# Sequence edits to a minibinder against MoaE

The target was molybdenum cofactor biosynthesis protein MoaE from Chloroflexota.

Target sequence: MVEVTQDPITPDLIIDRVRGESSNGATVSFIGSLRGYSADGRRLRFAECEENQQAAEKLLREVGDEVRARWSLEDVAICHRVGRIEVGDVIMVVAIAAPHRQEAFEACQYAVDRAKENILIREVL

Starting binder sequence: GLSEEEKKERMKARLLRDVGENLFERMHAKWLAENGLAGQLTEATEREFLRDMVEESEHVHYTAL

In silico complex, binder last:
Amino acid sequence: MVEVTQDPITPDLIIDRVRGESSNGATVSFIGSLRGYSADGRRLRFAECEENQQAAEKLLREVGDEVRARWSLEDVAICHRVGRIEVGDVIMVVAIAAPHRQEAFEACQYAVDRAKENILIREVL
Amino acid sequence: GLSEEEKKERMKARLLRDVGENLFERMHAKWLAENGLAGQLTEATEREFLRDMVEESEHVHYTAL
Repeated sequence: MVEVTQDPITPDLIIDRVRGESSNGATVSFIGSLRGYSADGRRLRFAECEENQQAAEKLLREVGDEVRARWSLEDVAICHRVGRIEVGDVIMVVAIAAPHRQEAFEACQYAVDRAKENILIREVL
Repeated sequence: GLSEEEKKERMKARLLRDVGENLFERMHAKWLAENGLAGQLTEATEREFLRDMVEESEHVHYTAL
């Protein structure tokens, strides 16, 4: 499942998407939230993700396909926020279910890293 | 203080650290298009882009999650 939305993200709903009737024994998730300070220590007012929604969806679907192919996994969920993001809001959730924990950790890290390479966040100070 | 060229060099290093090379290149290309310079990937246009980023940095910080 891949979703790009302007609406607030509820991580539990995303994680539940991969915990269905699978024979998987492990679920790993990443929850990325907007911190209140930039990397240079200045306080944020808010952030914006101005990515084109359709382009971001296509890219994240490609990431999901890579995970499914490389780890032979079916239970992948990626959700990313676009538009205005308030401090403390969830920006992205990745959830991976797999037979064993090693695949789940590896696949989750890969998906997060691939998404971060391609989605720009503009922090307003 | 820092010279204008030193400020641009530090800004480039900061952007590459914070957003990575792929997003840096996309930001530069978008800036070129917005300034009527689409496709003109040169050191001179990169310096102009970085100058604008230095000026904008009082109010904006770019990052990847």

All structures and all effects on binding described here were computed, and none was measured.

## 1. Variant p.Leu65Thr

The edit p.Leu65Thr placed a smaller, polar side chain at the binder's C-terminus, where leucine had packed against the target's Phe30, Gly32, Ile91 and Met92. Predicted binding fell sharply. No reliable pose emerged, but the starting design may have depended on leucine's reach into this nonpolar patch. It remained the running best.

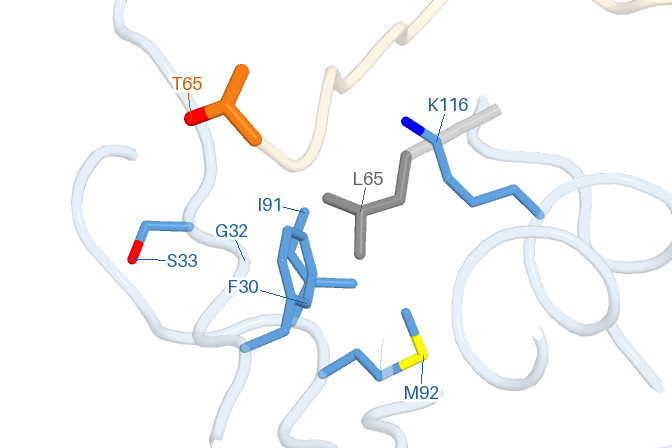
The p.Leu65Thr variant laid onto the earlier pose near target Phe30, Ile91 and Met92, with the old side chain gray, the new one orange and target residues blue. Dashes in these pictures mark polar contacts in a single prediction; a bond that most other predictions lack is treated as absent in the text.

## 2. Variant p.Val60Trp

Binder Val60, in the strand, rested against target Arg122 and was enlarged by p.Val60Trp. Bearing this substitution, the binder was predicted to bind much less strongly. The model could not place it with confidence, and the edit was dropped. A bulky indole may have fitted poorly where the compact, strand-favoring valine had sat.

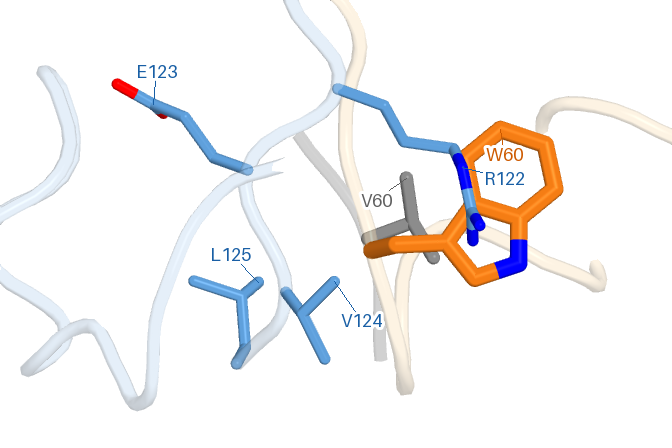
The p.Val60Trp site with target Arg122, Glu123, Val124 and Leu125.

## 3. Variant p.[Lys30Val;Glu58Ala;His61Arg;Leu65Val]

Four binder edits were combined: p.Lys30Val, p.Glu58Ala, p.His61Arg and p.Leu65Val. Lys30, in the second helix, had formed a salt bridge with target Glu50, while Glu58 only grazed target Arg42 and Leu125. His61 had packed on target Ser38 and hydrogen-bonded to target Glu123 through both backbone and side chain, and Leu65 occupied the nonpolar patch.

Far weaker binding was computed for the combination, which was discarded. It gave no dependable pose. Removing a salt bridge and shortening the terminal side chain could both have contributed, but no single edit could be blamed.

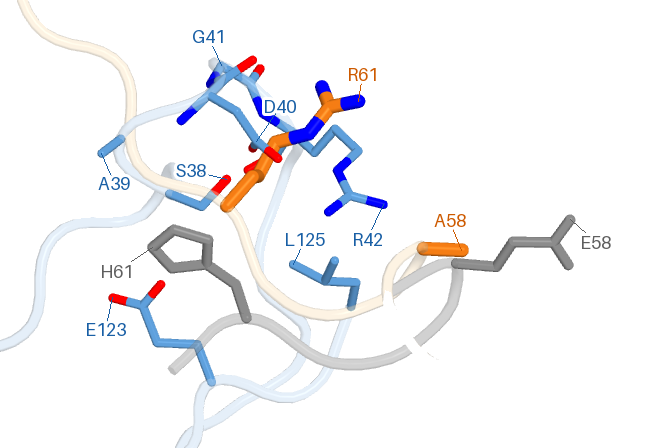
The edits p.His61Arg and p.Glu58Ala, laid onto the earlier pose near target Ser38, Arg42, Glu123 and Leu125.

## 4. Variant p.Thr63Arg

The edit p.Thr63Arg introduced a long, basic side chain into the binder's strand. Threonine had shared a backbone hydrogen bond with target Ile121 and packed on target Ile121 and Glu123. Of the running best and this variant, the better predicted binder was the variant, which took its place.

Arg63 kept those contacts and added a salt bridge to target Glu123, which probably outweighed its proximity to the positive charge of target Arg35. The binder's tail also shifted. Leu65 left target Phe30 and Gly32 and gained packing and a backbone hydrogen bond with target Ile119, while binder Ala64 lost contact with target Lys116.

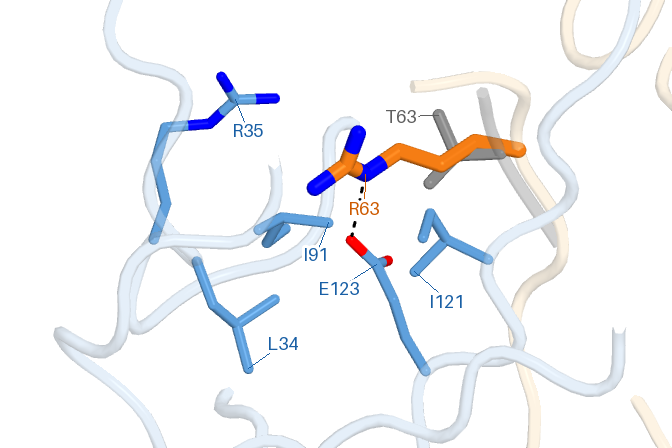
The p.Thr63Arg site with target Arg35, Ile121 and Glu123.

## 5. Variant p.Tyr62Ile

Binder Tyr62, in the strand, lay against target Leu120 and Arg122 and hydrogen-bonded to the latter before the edit p.Tyr62Ile. Computationally, the variant bound unfavorably compared with the running best and was not kept.

Isoleucine made only glancing contact with target Leu120, Ile121 and Arg122, suggesting that it was too short to cover the surface beneath the ring. A new salt bridge from binder Glu56 to target Arg122, and added packing of binder Leu65 on target Ala115 and Ile121, did not compensate.

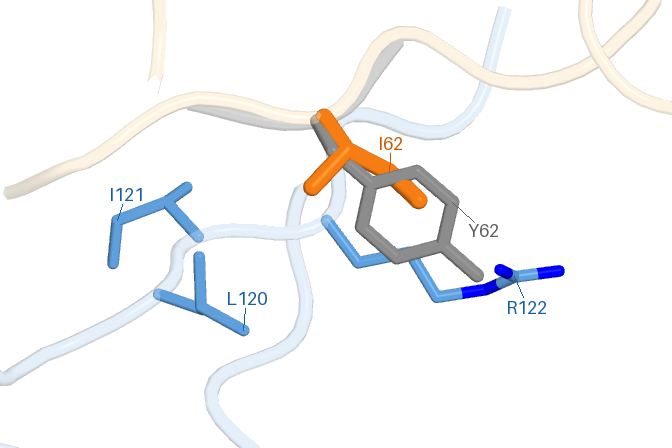
The p.Tyr62Ile site with target Leu120, Ile121 and Arg122.

## 6. Variant p.Leu65Phe

Binder Leu65 now packed on target Ile91, Met92, Lys116 and Ile119, with a backbone hydrogen bond to Ile119. The edit p.Leu65Phe made it aromatic. Following this edit, the target was expected to be bound worse than by the running best, which was retained.

Phenylalanine kept the backbone bond and reached target Phe30 and Gly32, but no longer packed on Ile119. Binder Arg63 also moved away from target Arg35. These contacts did not clearly explain the decline, although the ring may have seated the tail less well.

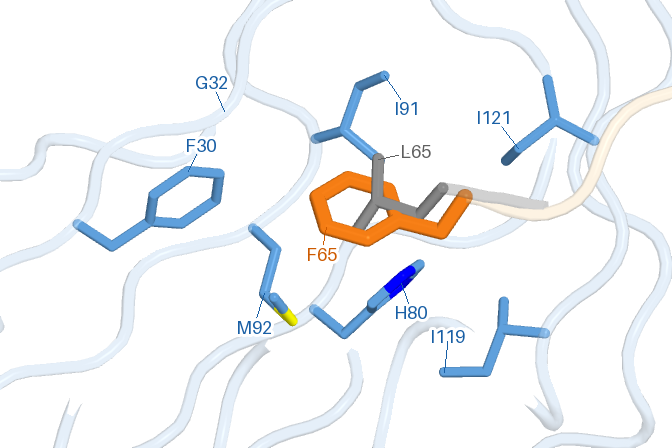
The p.Leu65Phe site with target Phe30, Gly32, Ile91, Met92 and Ile119.

## 7. Variant p.Arg63Leu

The edit p.Arg63Leu removed the charge from the binder residue that paired with target Glu123, packed on target Ile121 and lay near target Arg35. Binding dropped steeply in the prediction, and arginine was kept. The variant had no convincing pose. Loss of the salt bridge was probably only part of the cause, since threonine had held a pose without it; a purely nonpolar side chain may have been ill suited to these charged surroundings.

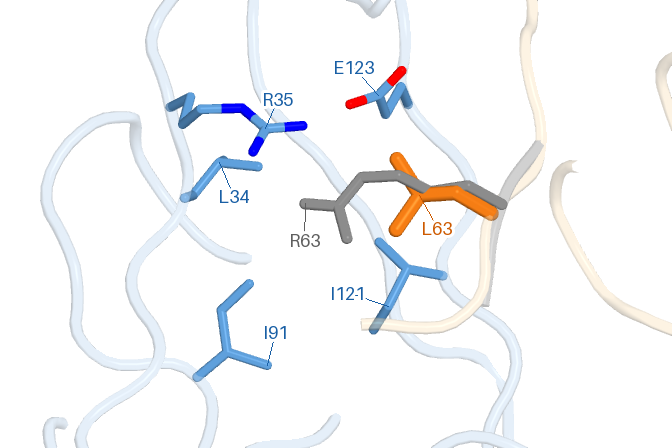
The p.Arg63Leu site with target Arg35, Ile121 and Glu123.

## 8. Variant p.Tyr62Val

With p.Tyr62Val, a small branched residue replaced the binder tyrosine that covered target Leu120 and Arg122 and hydrogen-bonded to Arg122. Bearing this edit, the binder was predicted to bind far less strongly, and it was set aside. Its placement was uncertain. The order of tyrosine, then isoleucine, then valine suggested that this position needed size more than strand propensity.

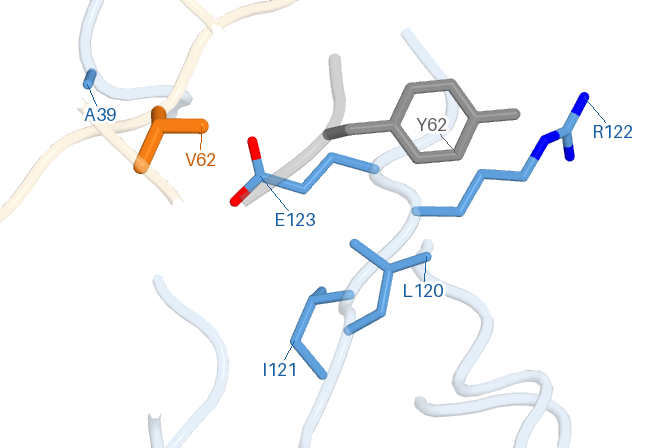
The p.Tyr62Val variant laid onto the earlier pose near target Leu120 and Arg122.

## 9. Variant p.[Arg14Glu;Leu23Phe;Tyr62Val;Leu65Ile]

This variant joined the binder edits p.Arg14Glu, p.Leu23Phe, p.Tyr62Val and p.Leu65Ile. Arg14, in the first helix, had sat near the like charge of target Arg42, and Leu23, in the second, had packed on target Glu117, Asn118 and Leu120. Tyr62 had covered target Leu120 and Arg122, and Leu65 had touched target Ile91, Met92, Lys116 and Ile119.

Much weaker binding was computed, with no trustworthy pose, and none of the edits was carried forward. Because p.Tyr62Val alone had caused a large decline, the result said little about the others.

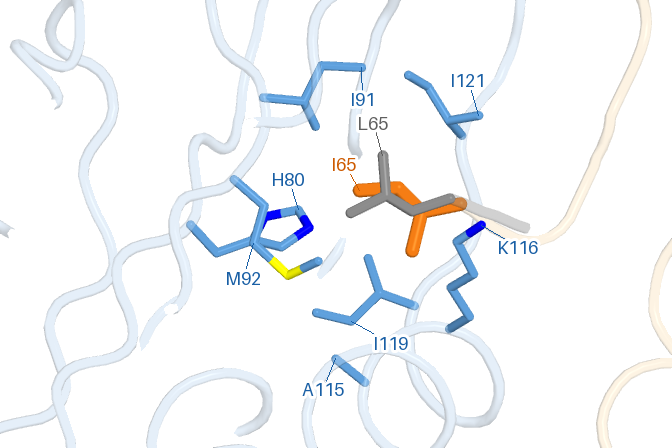
The p.Leu65Ile site with target Ile91, Met92, Lys116 and Ile119.

## 10. Variant p.Glu58Arg

Binder Glu58, in the third helix, made a backbone hydrogen bond to target Arg42, and p.Glu58Arg reversed its charge. Of the two designs, the running best was by far the better predicted binder and stayed in place. The variant did not settle into a credible pose. Repulsion between the new arginine and target Arg42 was a plausible cause.

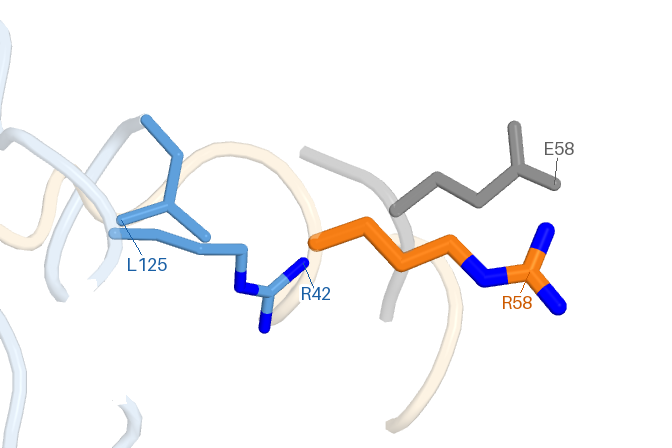
The p.Glu58Arg variant laid onto the earlier pose near target Arg42 and Leu125.

## 11. Variant p.Leu23Glu

The edit p.Leu23Glu put an acid on the binder's second helix, where leucine had packed against target Glu117, Asn118 and Leu120. Computationally, the variant bound very unfavorably compared with the running best and was rejected. No firm pose was found. A carboxylate would probably have been costly to bury against target Leu120, especially beside the acidic Glu117.

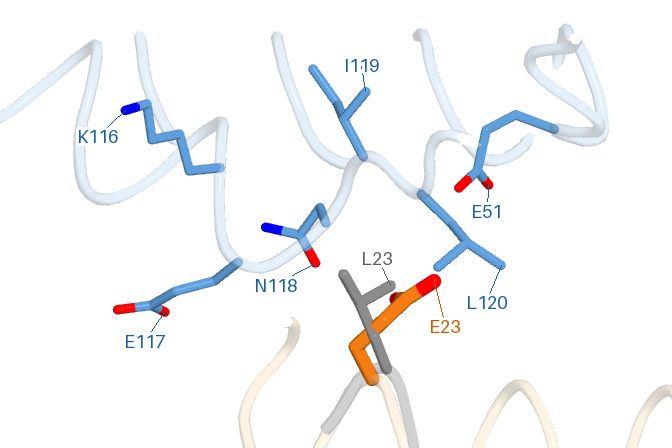
The p.Leu23Glu variant laid onto the earlier pose near target Glu117, Asn118 and Leu120.

## 12. Variant p.Leu23His

The same binder leucine, resting on target Glu117, Asn118 and Leu120, was exchanged for a polar ring in p.Leu23His. Following this edit, the target was expected to be bound far worse, so leucine stayed.

Histidine packed along target Glu117 to Leu120 and hydrogen-bonded to the backbone of target Lys116 and Glu117. Elsewhere, however, binder Arg26 lost its salt bridge with target Glu51, and binder Arg63 and Leu65 lost their packing on target Ile121 and Ile119, respectively. The ring seemed to gain local bonds at the expense of the wider fit.

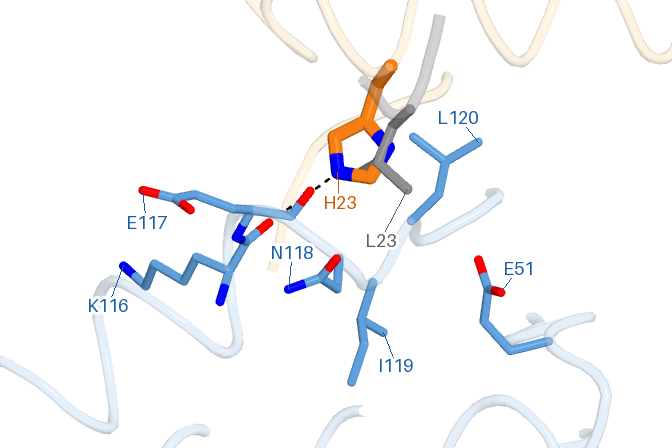
The p.Leu23His site with target Glu51, Lys116, Glu117 and Leu120.

## 13. Variant p.Leu65Thr with Arg63

The edit p.Leu65Thr was made again, this time in the binder carrying Arg63, whose Leu65 touched target Ile91, Met92, Lys116 and Ile119. Predicted binding rose, and the variant became the running best.

Thr65 hydrogen-bonded to target His80, kept the backbone bond to Ile119 and added another from its backbone to Lys116. It packed on target His80, Ala115, Lys116, Ile119 and Ile121, and binder Ala64 regained contact with Lys116. Against this, binder Arg63 approached the positive Lys116, and the binder lost the Lys30 salt bridge to target Glu50 and the hydrogen bonds from Glu58 and Tyr62 to target Arg42 and Arg122, respectively.

Only residue 63 distinguished this variant from the first. The tail shift that accompanied Arg63 may have brought a small hydroxyl side chain within reach of target His80.

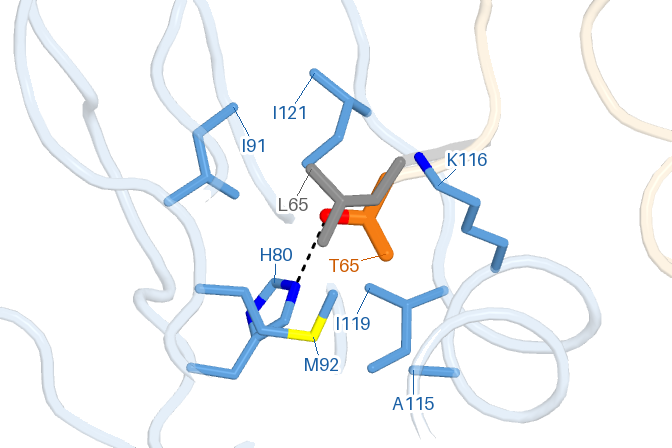
The p.Leu65Thr site with target His80, Ala115, Lys116, Ile119 and Ile121.

## 14. Variant p.[Ala13Glu;Arg14Ile;Asn22His;Ala64Ser]

The binder received p.Ala13Glu, p.Arg14Ile, p.Asn22His and p.Ala64Ser together. In the first helix, Ala13 had made no lasting contact and Arg14 had lain near target Arg42. Asn22, in the second helix, had hydrogen-bonded to target Asn118 and the backbone of target Glu117, and Ala64, in the strand, had packed on target Lys116.

Bearing these substitutions, the binder was predicted to bind more strongly, and all four were carried forward. Neither Glu13 nor Ile14 touched the target consistently, and Ser64 still packed on Lys116. His22 lost the bond to Glu117 but both bonded to and packed on Asn118. Binder His61 traded its side-chain hydrogen bond to target Glu123 for packing. Relief of repulsion at position 14 or the added packing of His22 could have helped, but neither was tested alone.

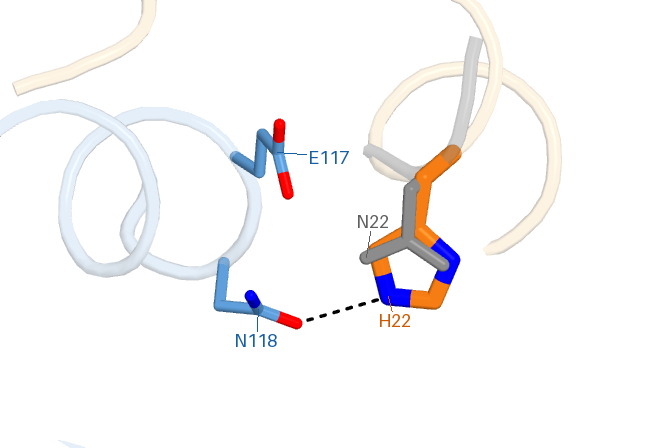
The p.Asn22His site with target Glu117 and Asn118.

## 15. Variant p.Glu58Asp

The edit p.Glu58Asp shortened a binder side chain that now only brushed target Arg42 and Leu125. Essentially unaltered binding was computed, and the running best was retained. Aspartate made the same marginal contacts. Together with the arginine variant, this suggested that charge mattered more here than length.

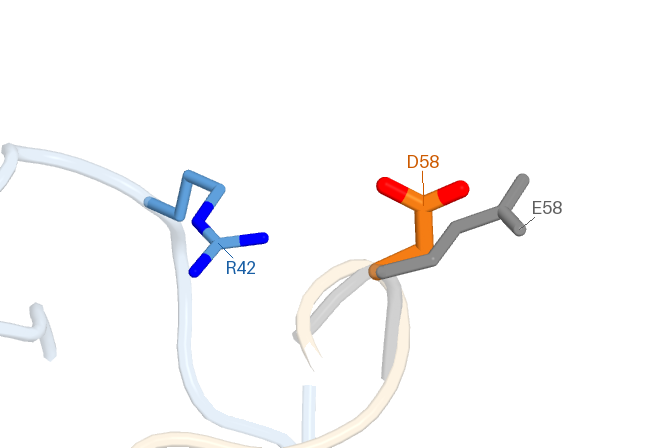
The p.Glu58Asp site with target Arg42.

## 16. Variant p.His59Phe

Binder His59, at the end of the third helix, shared a backbone hydrogen bond with target Leu125 and was replaced in p.His59Phe. Of the running best and the variant, neither was clearly the better predicted binder, so histidine remained. Phenylalanine preserved the bond, as might be expected of a contact that did not involve the side chain.

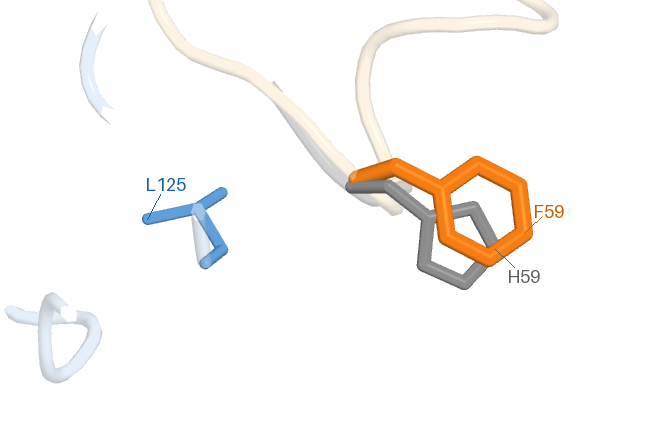
The p.His59Phe site with target Leu125.

## 17. Variant p.Leu23Phe

The edit p.Leu23Phe, now made alone, enlarged the binder leucine that packed on target Glu117, Asn118, Ile119 and Leu120. Computationally, the variant bound much less favorably than the running best and was not adopted.

Phenylalanine touched the same residues, and binder Tyr62 regained its hydrogen bond to target Arg122. However, binder His22 lost its contacts with target Asn118, and binder Arg26 lost its bond to that residue's backbone. The ring probably displaced the helix, indicating that hydrophobicity without leucine's shape was insufficient.

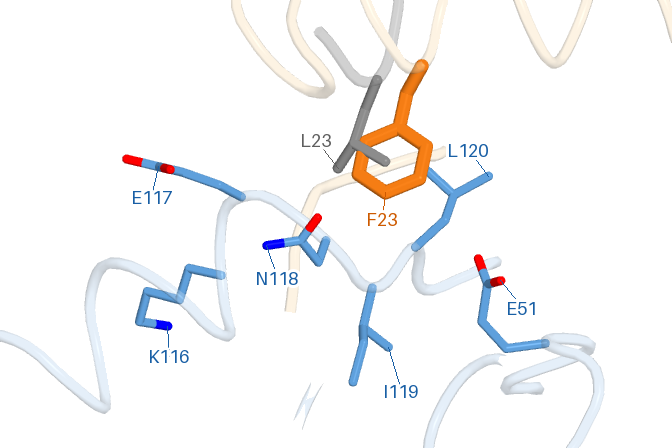
The p.Leu23Phe site with target Glu117, Asn118, Ile119 and Leu120.

## The resulting design and the target's preferences

The best design overall was variant 14, which carried p.Ala13Glu, p.Arg14Ile, p.Asn22His, p.Thr63Arg, p.Ala64Ser and p.Leu65Thr. It had a confidently modelled interface and was predicted to bind far better than the starting design.

Final binder sequence: GLSEEEKKERMKEILLRDVGEHLFERMHAKWLAENGLAGQLTEATEREFLRDMVEESEHVHYRST

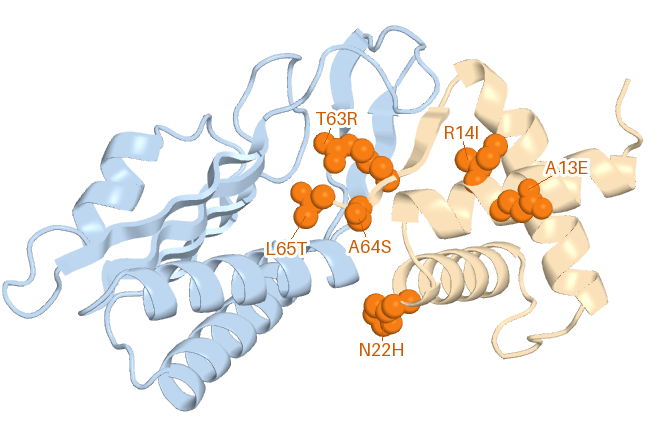
The whole final complex, with the target pale blue, the binder pale orange and side chains that differ from the start as orange spheres.

The predictions favored a binder that paired its backbone with the target's C-terminal strand, through binder residues 59, 61, 63 and 65 and target Leu125, Glu123, Ile121 and Ile119. Along this stretch they favored compact valine at 60, a large aromatic side chain at 62 over target Leu120 and Arg122, and arginine at 63 beside target Glu123. Threonine at 65, bonded to target His80, was preferred only once Arg63 was present.

On the binder's second helix, the predictions favored leucine at 23, which packed on target Leu120 alongside binder Val19 and Met27. Polar residues at 22 and 26 bonded to target Asn118, and Arg26 also paired with target Glu51. Position 58 accepted either acid, and position 59 either histidine or phenylalanine.

The changes to avoid, according to the predictions, were an acid or a ring at binder position 23, arginine at 58, tryptophan at 60, smaller aliphatic residues at 62, leucine at 63 and phenylalanine at 65.